Student: An arginine juts from a helix of our target, cytochrome c from Alloacidobacterium, beside a leucine and a methionine.

The target reads: MMNCLRMFTVPRNLMIAALGALVFLTAGPAARSQTAPSTDAAGTFKSKCAVCHGADGAGTALGTRMHAPDLRSKEVQDQTPEALTKVITSGKNNMPAFGNRLDKDQIQKLVDYVKTLHTDSGAK

The starting 70-residue minibinder reads: SISKKDLMKMIIKLPKRMLTMKEDPSPEIWKEFFKLFEEVDNMDDDASQEDFERMMKRLEKLKEKIEALQ

Backbone model:
Amino acid sequence: MMNCLRMFTVPRNLMIAALGALVFLTAGPAARSQTAPSTDAAGTFKSKCAVCHGADGAGTALGTRMHAPDLRSKEVQDQTPEALTKVITSGKNNMPAFGNRLDKDQIQKLVDYVKTLHTDSGAK
Amino acid sequence: SISKKDLMKMIIKLPKRMLTMKEDPSPEIWKEFFKLFEEVDNMDDDASQEDFERMMKRLEKLKEKIEALQ
């Protein structure tokens, strides 16, 4: 009697176990919800702020003509989150008011993003 | 007569409008804006009135494109 069951038992168990492990690895980061607030803030900064402040916060030729400050400077970085929120919401001098375009959560995320510019210029 | 200072003052008003509009301007409009800004920023203060009027006409045409987005 040919024992076909014996020839197929060992290899199939190994293949099933390998596939199961791969699936668990890809499913494991369910606790890592891909709500990417920093990505949204970086995109908003690039589209709304970088035109005057530069992608790194250092400024642009346009921003210089509009007297935009260096966002990485001690002058800006020492401001409270509340002060930065007010400037973004209500505007100041040549900086437009964004309160009608951006909600409170978006503005808060921008403030947090601006605070990272100080750490990004030298550390990253 | 138009001065470089007067023209630049009108030019820098556009980013304030473009950034707060209900509909975002296209990348092409931003590219056209920066091309105009750089050309005016590089102009001599003593440039001809014909040169300043040409830049003003380009500015007005760009403003019309932006207003059409509203």
């Amino acid at each position: 009697m040919m024992n076909c069951l014996r020839m197929f038992t060992v290899p199939r168990n190994l293949m099933i176990a390998a596939l199961g492990a791969l699936v668990f690895l890809t499913a494991g980061p369910a606790a890592r919800s891909q709500t990417a607030p920093s990505t949204d803030a970086a995109g908003t900064f690039k589209s709304k702020c970088a035109v005057c402040h530069g992608a790194d916060g250092a400024g642009t030729a346009l921003g210089t003509r509009m007297h935009a400050p260096d966002l990485r400077s001690k002058e800006v970085q020492d401001q409270t989150p509340e002060a930065l929120t007010k400037v973004i919401t209500s505007g100041k001098n040549n900086m437009p008011a964004f309160g009608n375009r951006l909600d409170k959560d978006q503005i808060q995320k921008l403030v947090d993003y601006v605070k990272t510019l100080h750490t990004d210029s030298g550390a990253k | 007569s138009i001065s470089k200072k007067d023209l630049m003052k009108m030019i820098i008003k556009l980013p304030k409008r473009m950034l707060t509009m209900k509909e975002d301007p296209s990348p092409e409009i931003w590219k056209e804006f920066f091309k105009l800004f750089e050309e005016v920023d590089n102009m001599d203060d003593d440039a001809s009135q014909e040169d300043f009027e040409r830049m003003m006409k380009r500015l007005e045409k760009l403003k019309e494109k932006i207003e059409a987005l509203q």

Tutor: These structures and binding effects are model predictions, so experiments might disagree. Each round compares binder substitutions with the working design, the best so far, and only improvements carry forward.

Student: Are P15V and L69A harmful or helpful to the complex?

Tutor: Very helpful, by prediction, and both are kept. In the binder's first helix, Pro15 touches target Leu62, whereas Val15 also reaches Met66. Valine may suit both the helix and this greasy patch, though Ala69, off the interface, could contribute.

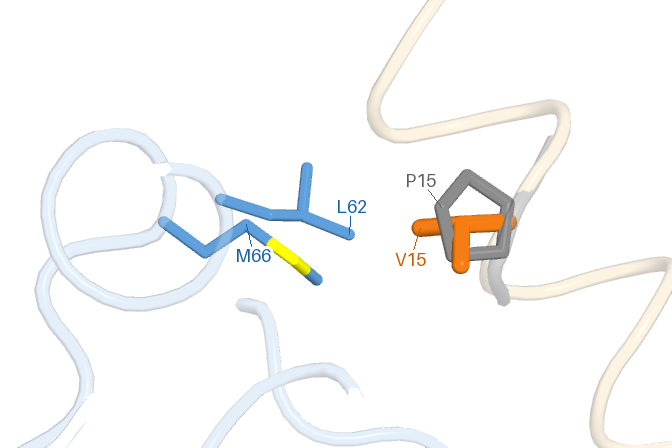
P15V beside target Leu62 and Met66, with the old side chain gray, the new orange and the target's residues blue. Throughout, dashed lines are the polar contacts of just the one model drawn; a bond that most other predictions lack is treated as absent in the text.

Student: Does the V15L, K22E variant bind more tightly than the working design?

Tutor: No, predicted binding is weaker. Leu15 keeps target Leu62 but loses Met66, perhaps fitting less neatly than valine. Binder position 22 only grazes target Arg101 with either charge.

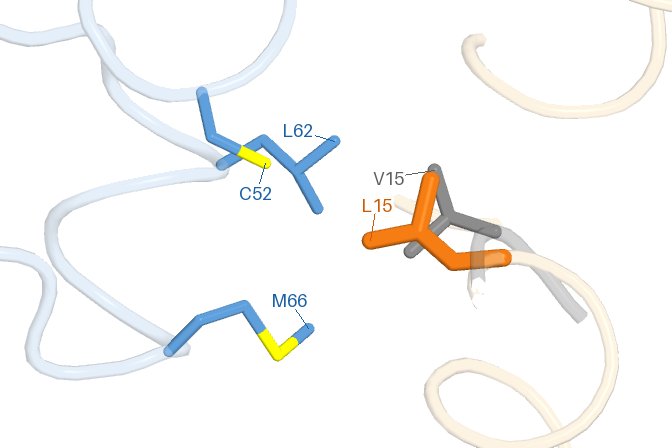
V15L near target Cys52, Leu62 and Met66.

Student: Does the T20L, F33D, D41E variant bind less well?

Tutor: Yes, less well in the model. Leu20 retains target Pro96 and adds a backbone hydrogen bond to Arg101, while Glu41 preserves the salt bridge to target Arg65. Asp33 gives up phenylalanine's hydrophobic contact with target Leu62, the likeliest cost.

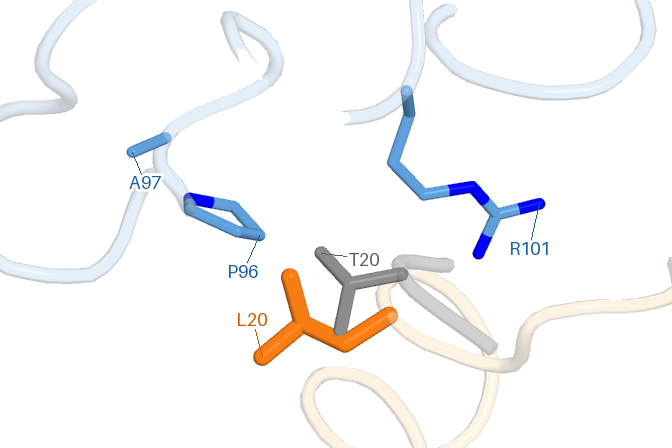
T20L near target Pro96, Ala97 and Arg101.

Student: Do P27A, R54K and K63R hurt or help?

Tutor: They are predicted to help, and join the working design. None of these positions steadily touches the target before or after, so contacts don't explain the gain.

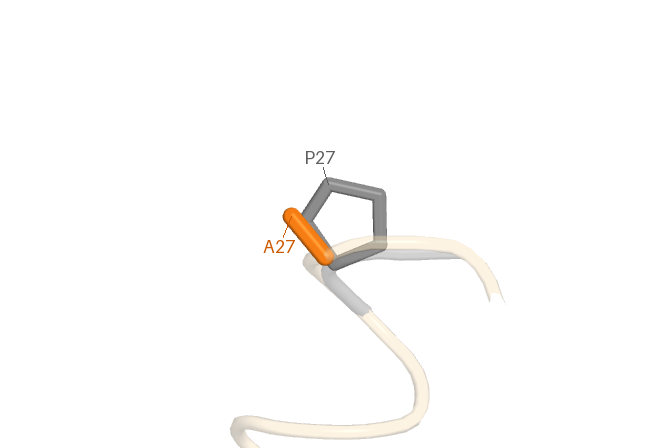
P27A, with no target residue close enough to draw.

Student: Do M21Y and D41G tighten binding?

Tutor: No, computed binding is far weaker. Tyr21 loses methionine's backbone hydrogen bond to target Arg101, and Gly41 loses the salt bridge to target Arg65. Flexible glycine may also loosen the binder's second helix.

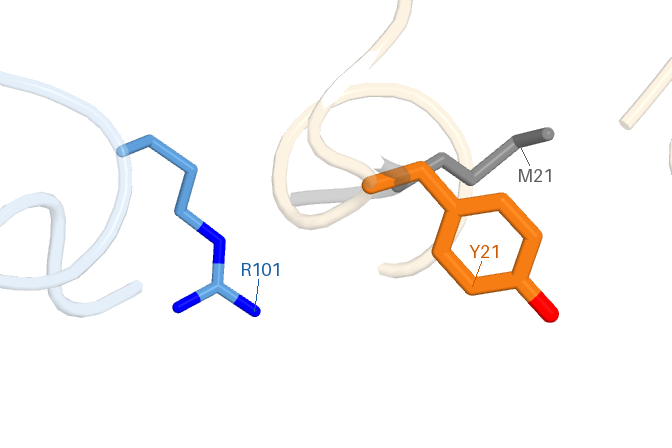
M21Y beside target Arg101.

Student: Is binding poorer with K16R and A27P?

Tutor: Yes, predicted binding drops. Lys16 rests against target Met66; Arg16 instead meets target Pro96 and hydrogen-bonds to the backbone of Asn94 and Met95. Either that trade or restoring the binder's Pro27, outside the interface, could be responsible.

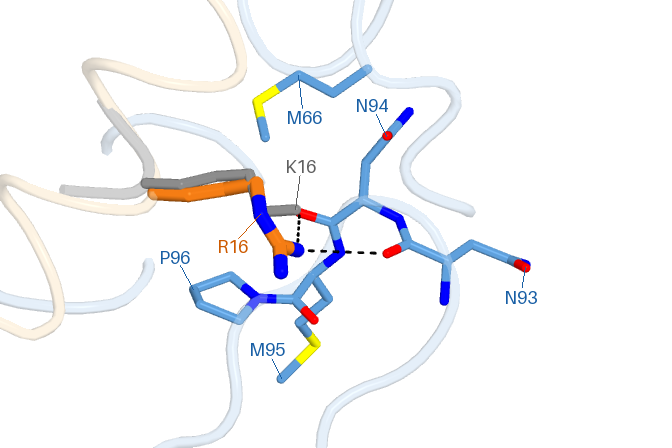
K16R among target Met66, Asn94, Met95 and Pro96.

Student: Are K16N and L19Q harmful or helpful?

Tutor: Very harmful in the model, which cannot place the binder confidently. The binder's Leu19 nestles among target Lys48, Val51, Pro96 and Phe98, a largely nonpolar setting that probably suits glutamine poorly. Shortening Lys16 may also forfeit target Met66.

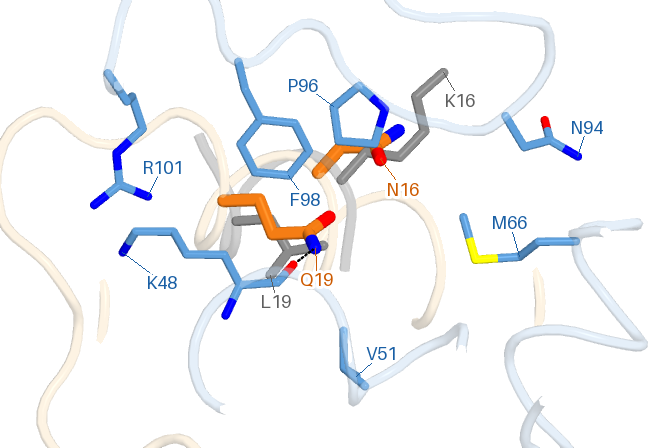
L19Q and K16N near target Lys48, Val51, Met66, Pro96 and Phe98.

Student: Does the M21L, F37H variant bind more tightly?

Tutor: No, it is expected to bind far more weakly. Phe37 spans target Ala61, Leu62 and Arg65, while the smaller, more polar histidine keeps only Leu62. Leu21 also loses the backbone hydrogen bond to target Arg101.

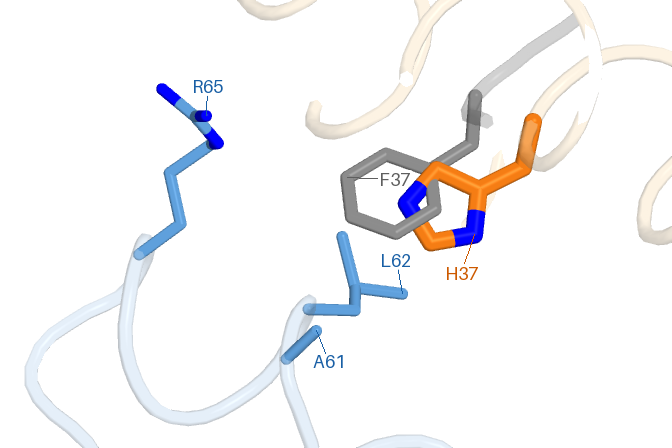
F37H beside target Ala61, Leu62 and Arg65.

Student: Do D24N and D41N weaken binding?

Tutor: Yes, by prediction. The binder's Asp24 forms salt bridges with target Lys48 and Arg101, and its Asp41 with target Arg65. The similarly sized but neutral asparagines hydrogen-bond to Lys48 and Arg65 instead, suggesting that charge matters at one or both positions.

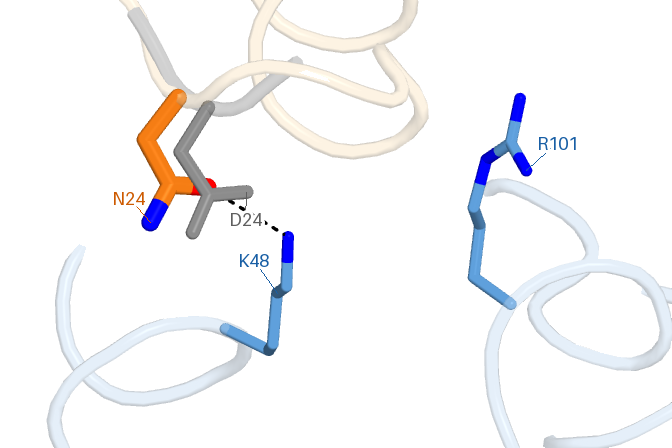
D24N near target Lys48 and Arg101.

Student: Do T20E, M21W and F37M help or harm the complex?

Tutor: The predicted harm is large, with no reliable arrangement to inspect. They put at risk Thr20's contact with target Pro96, Met21's backbone bond to target Arg101 and Phe37's aromatic packing around target Leu62, but their effects can't be separated.

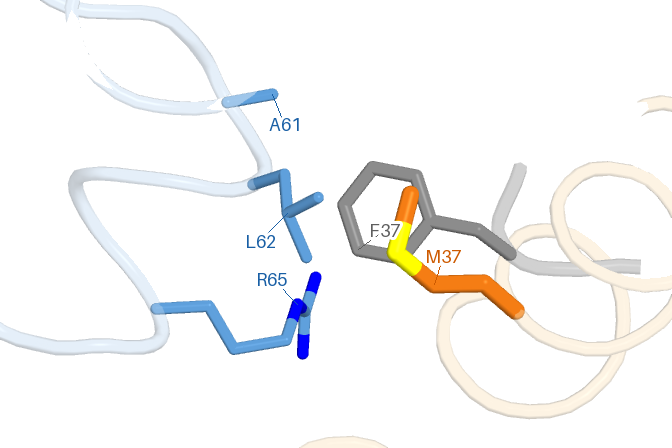
F37M near target Ala61, Leu62 and Arg65.

Student: Is binding tighter with K16R, D24E and D41N?

Tutor: No, modelled binding is far weaker. Arg16 leaves target Met66 for Pro96 and the Asn94 backbone. The longer Glu24 pairs with target Lys48 but loses Arg101, and Asn41 reduces the salt bridge with target Arg65 to a hydrogen bond.

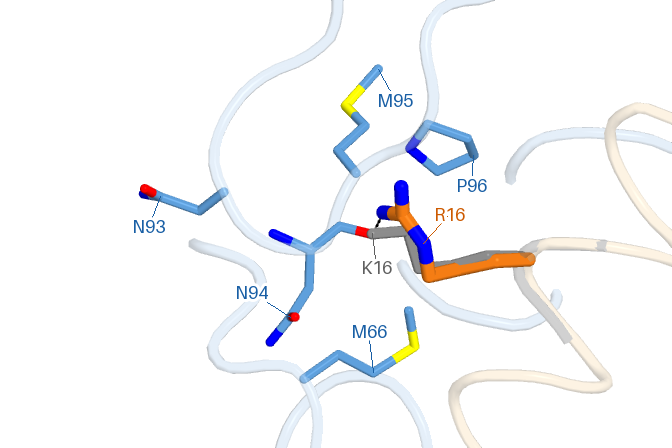
K16R near target Met66, Asn94 and Pro96.

Student: Does the L19M, W30Y variant bind less well?

Tutor: Yes, far less well by prediction, and its placement is uncertain. The binder's Leu19 and Trp30 both lean on target Val51. These substitutions look conservative, so shape and size may matter here as well as hydrophobicity.

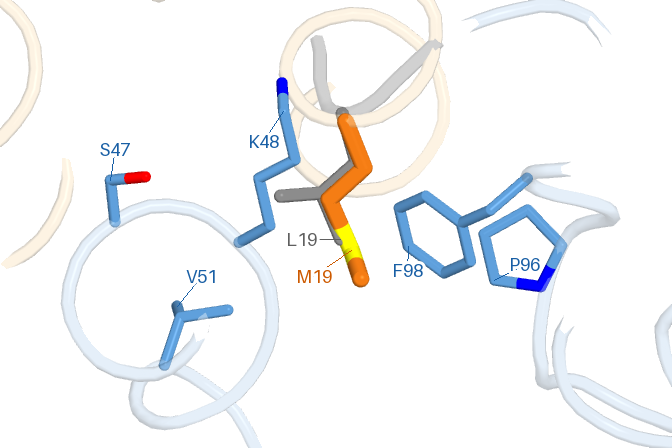
L19M among target Lys48, Val51, Pro96 and Phe98.

Student: Are M8E and D24Y harmful or helpful?

Tutor: Very harmful, as computed. Glu8 keeps methionine's contact with target Arg65 and adds a salt bridge. Tyr24, however, abandons target Lys48 and Arg101 to touch Ser47 and hydrogen-bond to its backbone, while binder Leu19 loses target Val51. Those losses plausibly outweigh the gains.

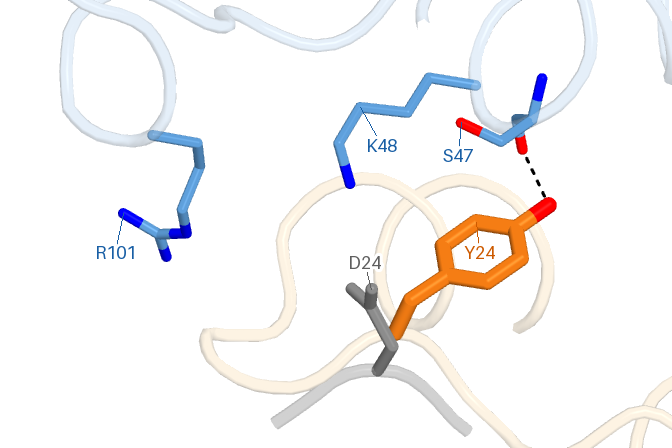
D24Y near target Ser47, Lys48 and Arg101.

Student: Do K16R and D41N without a third substitution tighten binding?

Tutor: No, predicted binding is weaker. Arg16 again swaps target Met66 for Asn94 and Pro96, and Asn41 only hydrogen-bonds to target Arg65. The drop is smaller than in the round that included D24E, suggesting that glutamate there carries its own cost.

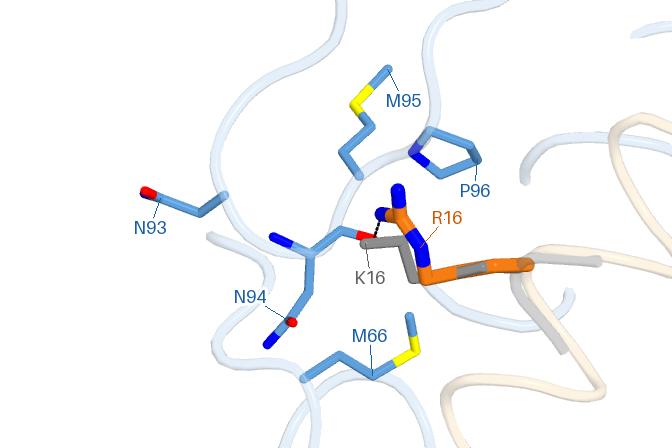
K16R beside target Met66 and Asn93 through Pro96.

Student: Does the S1Q, D45E variant bind less well?

Tutor: No, it is predicted to bind better, and both carry forward. Neither loop position holds a steady target contact before or after. Elsewhere, binder Ile12 gains target Asn94 and binder Lys16 gains target Pro96, though the connection is unclear.

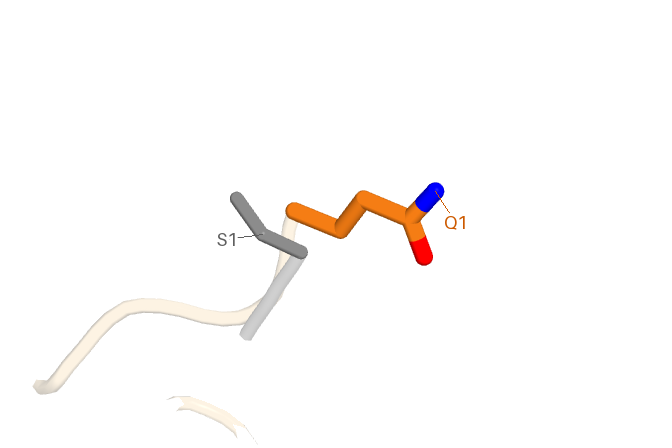
S1Q, with no target residue near enough to show.

Student: Do M8E, V15K and F37D hurt or help?

Tutor: They hurt greatly in the model, leaving no trustworthy docking. Met8, Val15 and Phe37 together cover target Ala61, Leu62, Arg65 and Met66. Burying charges against that mostly nonpolar surface is probably costly, since they must shed water.

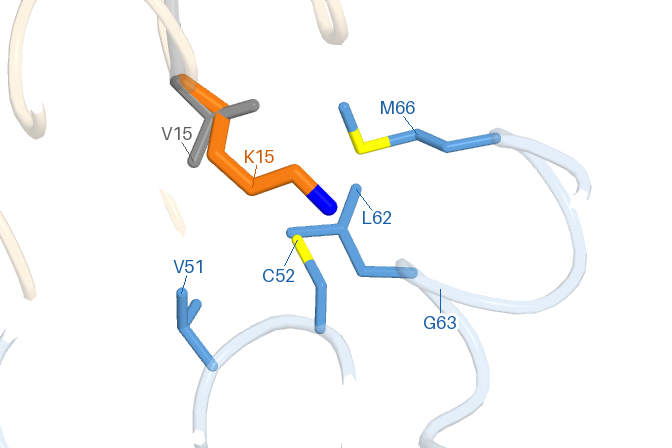
V15K, laid onto the earlier design's pose, near target Val51, Leu62 and Met66.

Student: Does the I12F, D24N variant bind more tightly?

Tutor: No, predicted binding is essentially unchanged, so the working design stays. Phe12 keeps target Met66 and exchanges Asn94 for Arg65, while Asn24 loses steady contact with the target. New packing may offset the lost salt bridges, or those bridges may be dispensable.

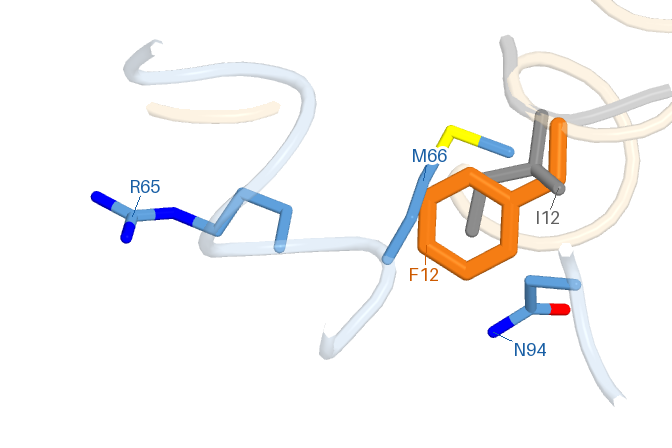
I12F near target Arg65, Met66 and Asn94.

Student: Is binding poorer with E23K and W30S?

Tutor: Yes, far poorer by prediction. Binder position 23 has no lasting contact either way, but little Ser30 loses tryptophan's hold on target Val51. Removing that broad ring is the likelier cause.

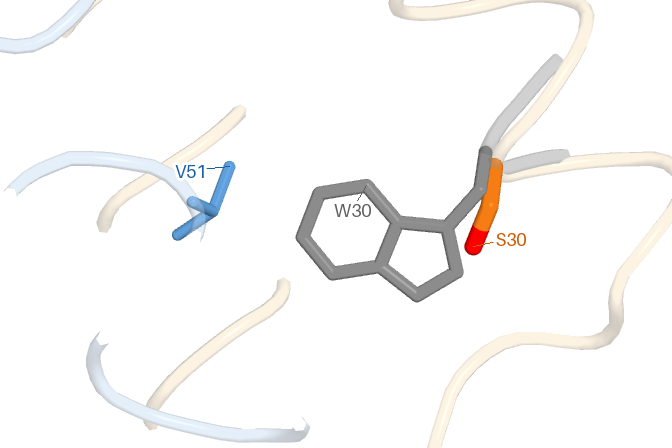
W30S beside target Val51.

Student: Which design comes out best overall?

Tutor: The one carrying S1Q, P15V, P27A, D45E, R54K, K63R and L69A. It is predicted to bind far better than the start, with a confidently modelled interface.

Its sequence is: QISKKDLMKMIIKLVKRMLTMKEDPSAEIWKEFFKLFEEVDNMDEDASQEDFEKMMKRLEKLREKIEAAQ

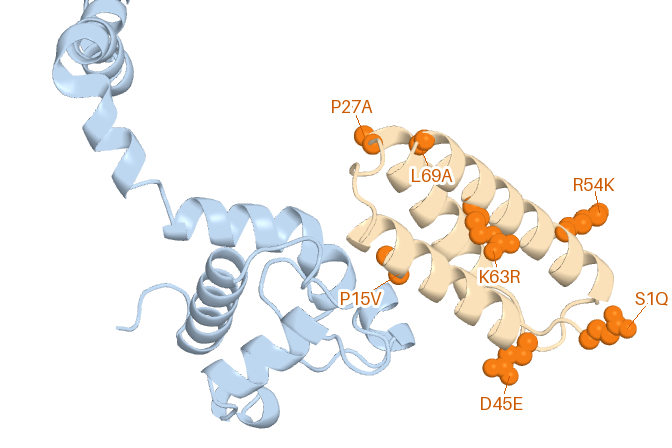
The final complex, with the target pale blue, the binder pale orange and side chains that differ from the start as orange spheres.

Student: What does this target want from a binder?

Tutor: The predictions favor hydrophobic cover for two patches. The binder's Ile12, compact Val15 and aromatic Phe33 and Phe37 cover target Leu62 and Met66. Its Leu19, Thr20, Trp30 and Phe34 cover target Val51, Pro96 and Phe98.

Around these, they favor acids facing basic residues: binder Asp41 for target Arg65 and, less certainly, binder Asp24 for target Lys48 and Arg101. They also favor keeping the binder's Met8, Lys16 and Met21, whose backbone bonds to target Arg101.

They disfavor polar or charged replacements at binder positions 15, 19, 33 and 37, anything smaller at 30, and arginine at 16. Because the substitutions come in groups, each single-position preference remains an inference.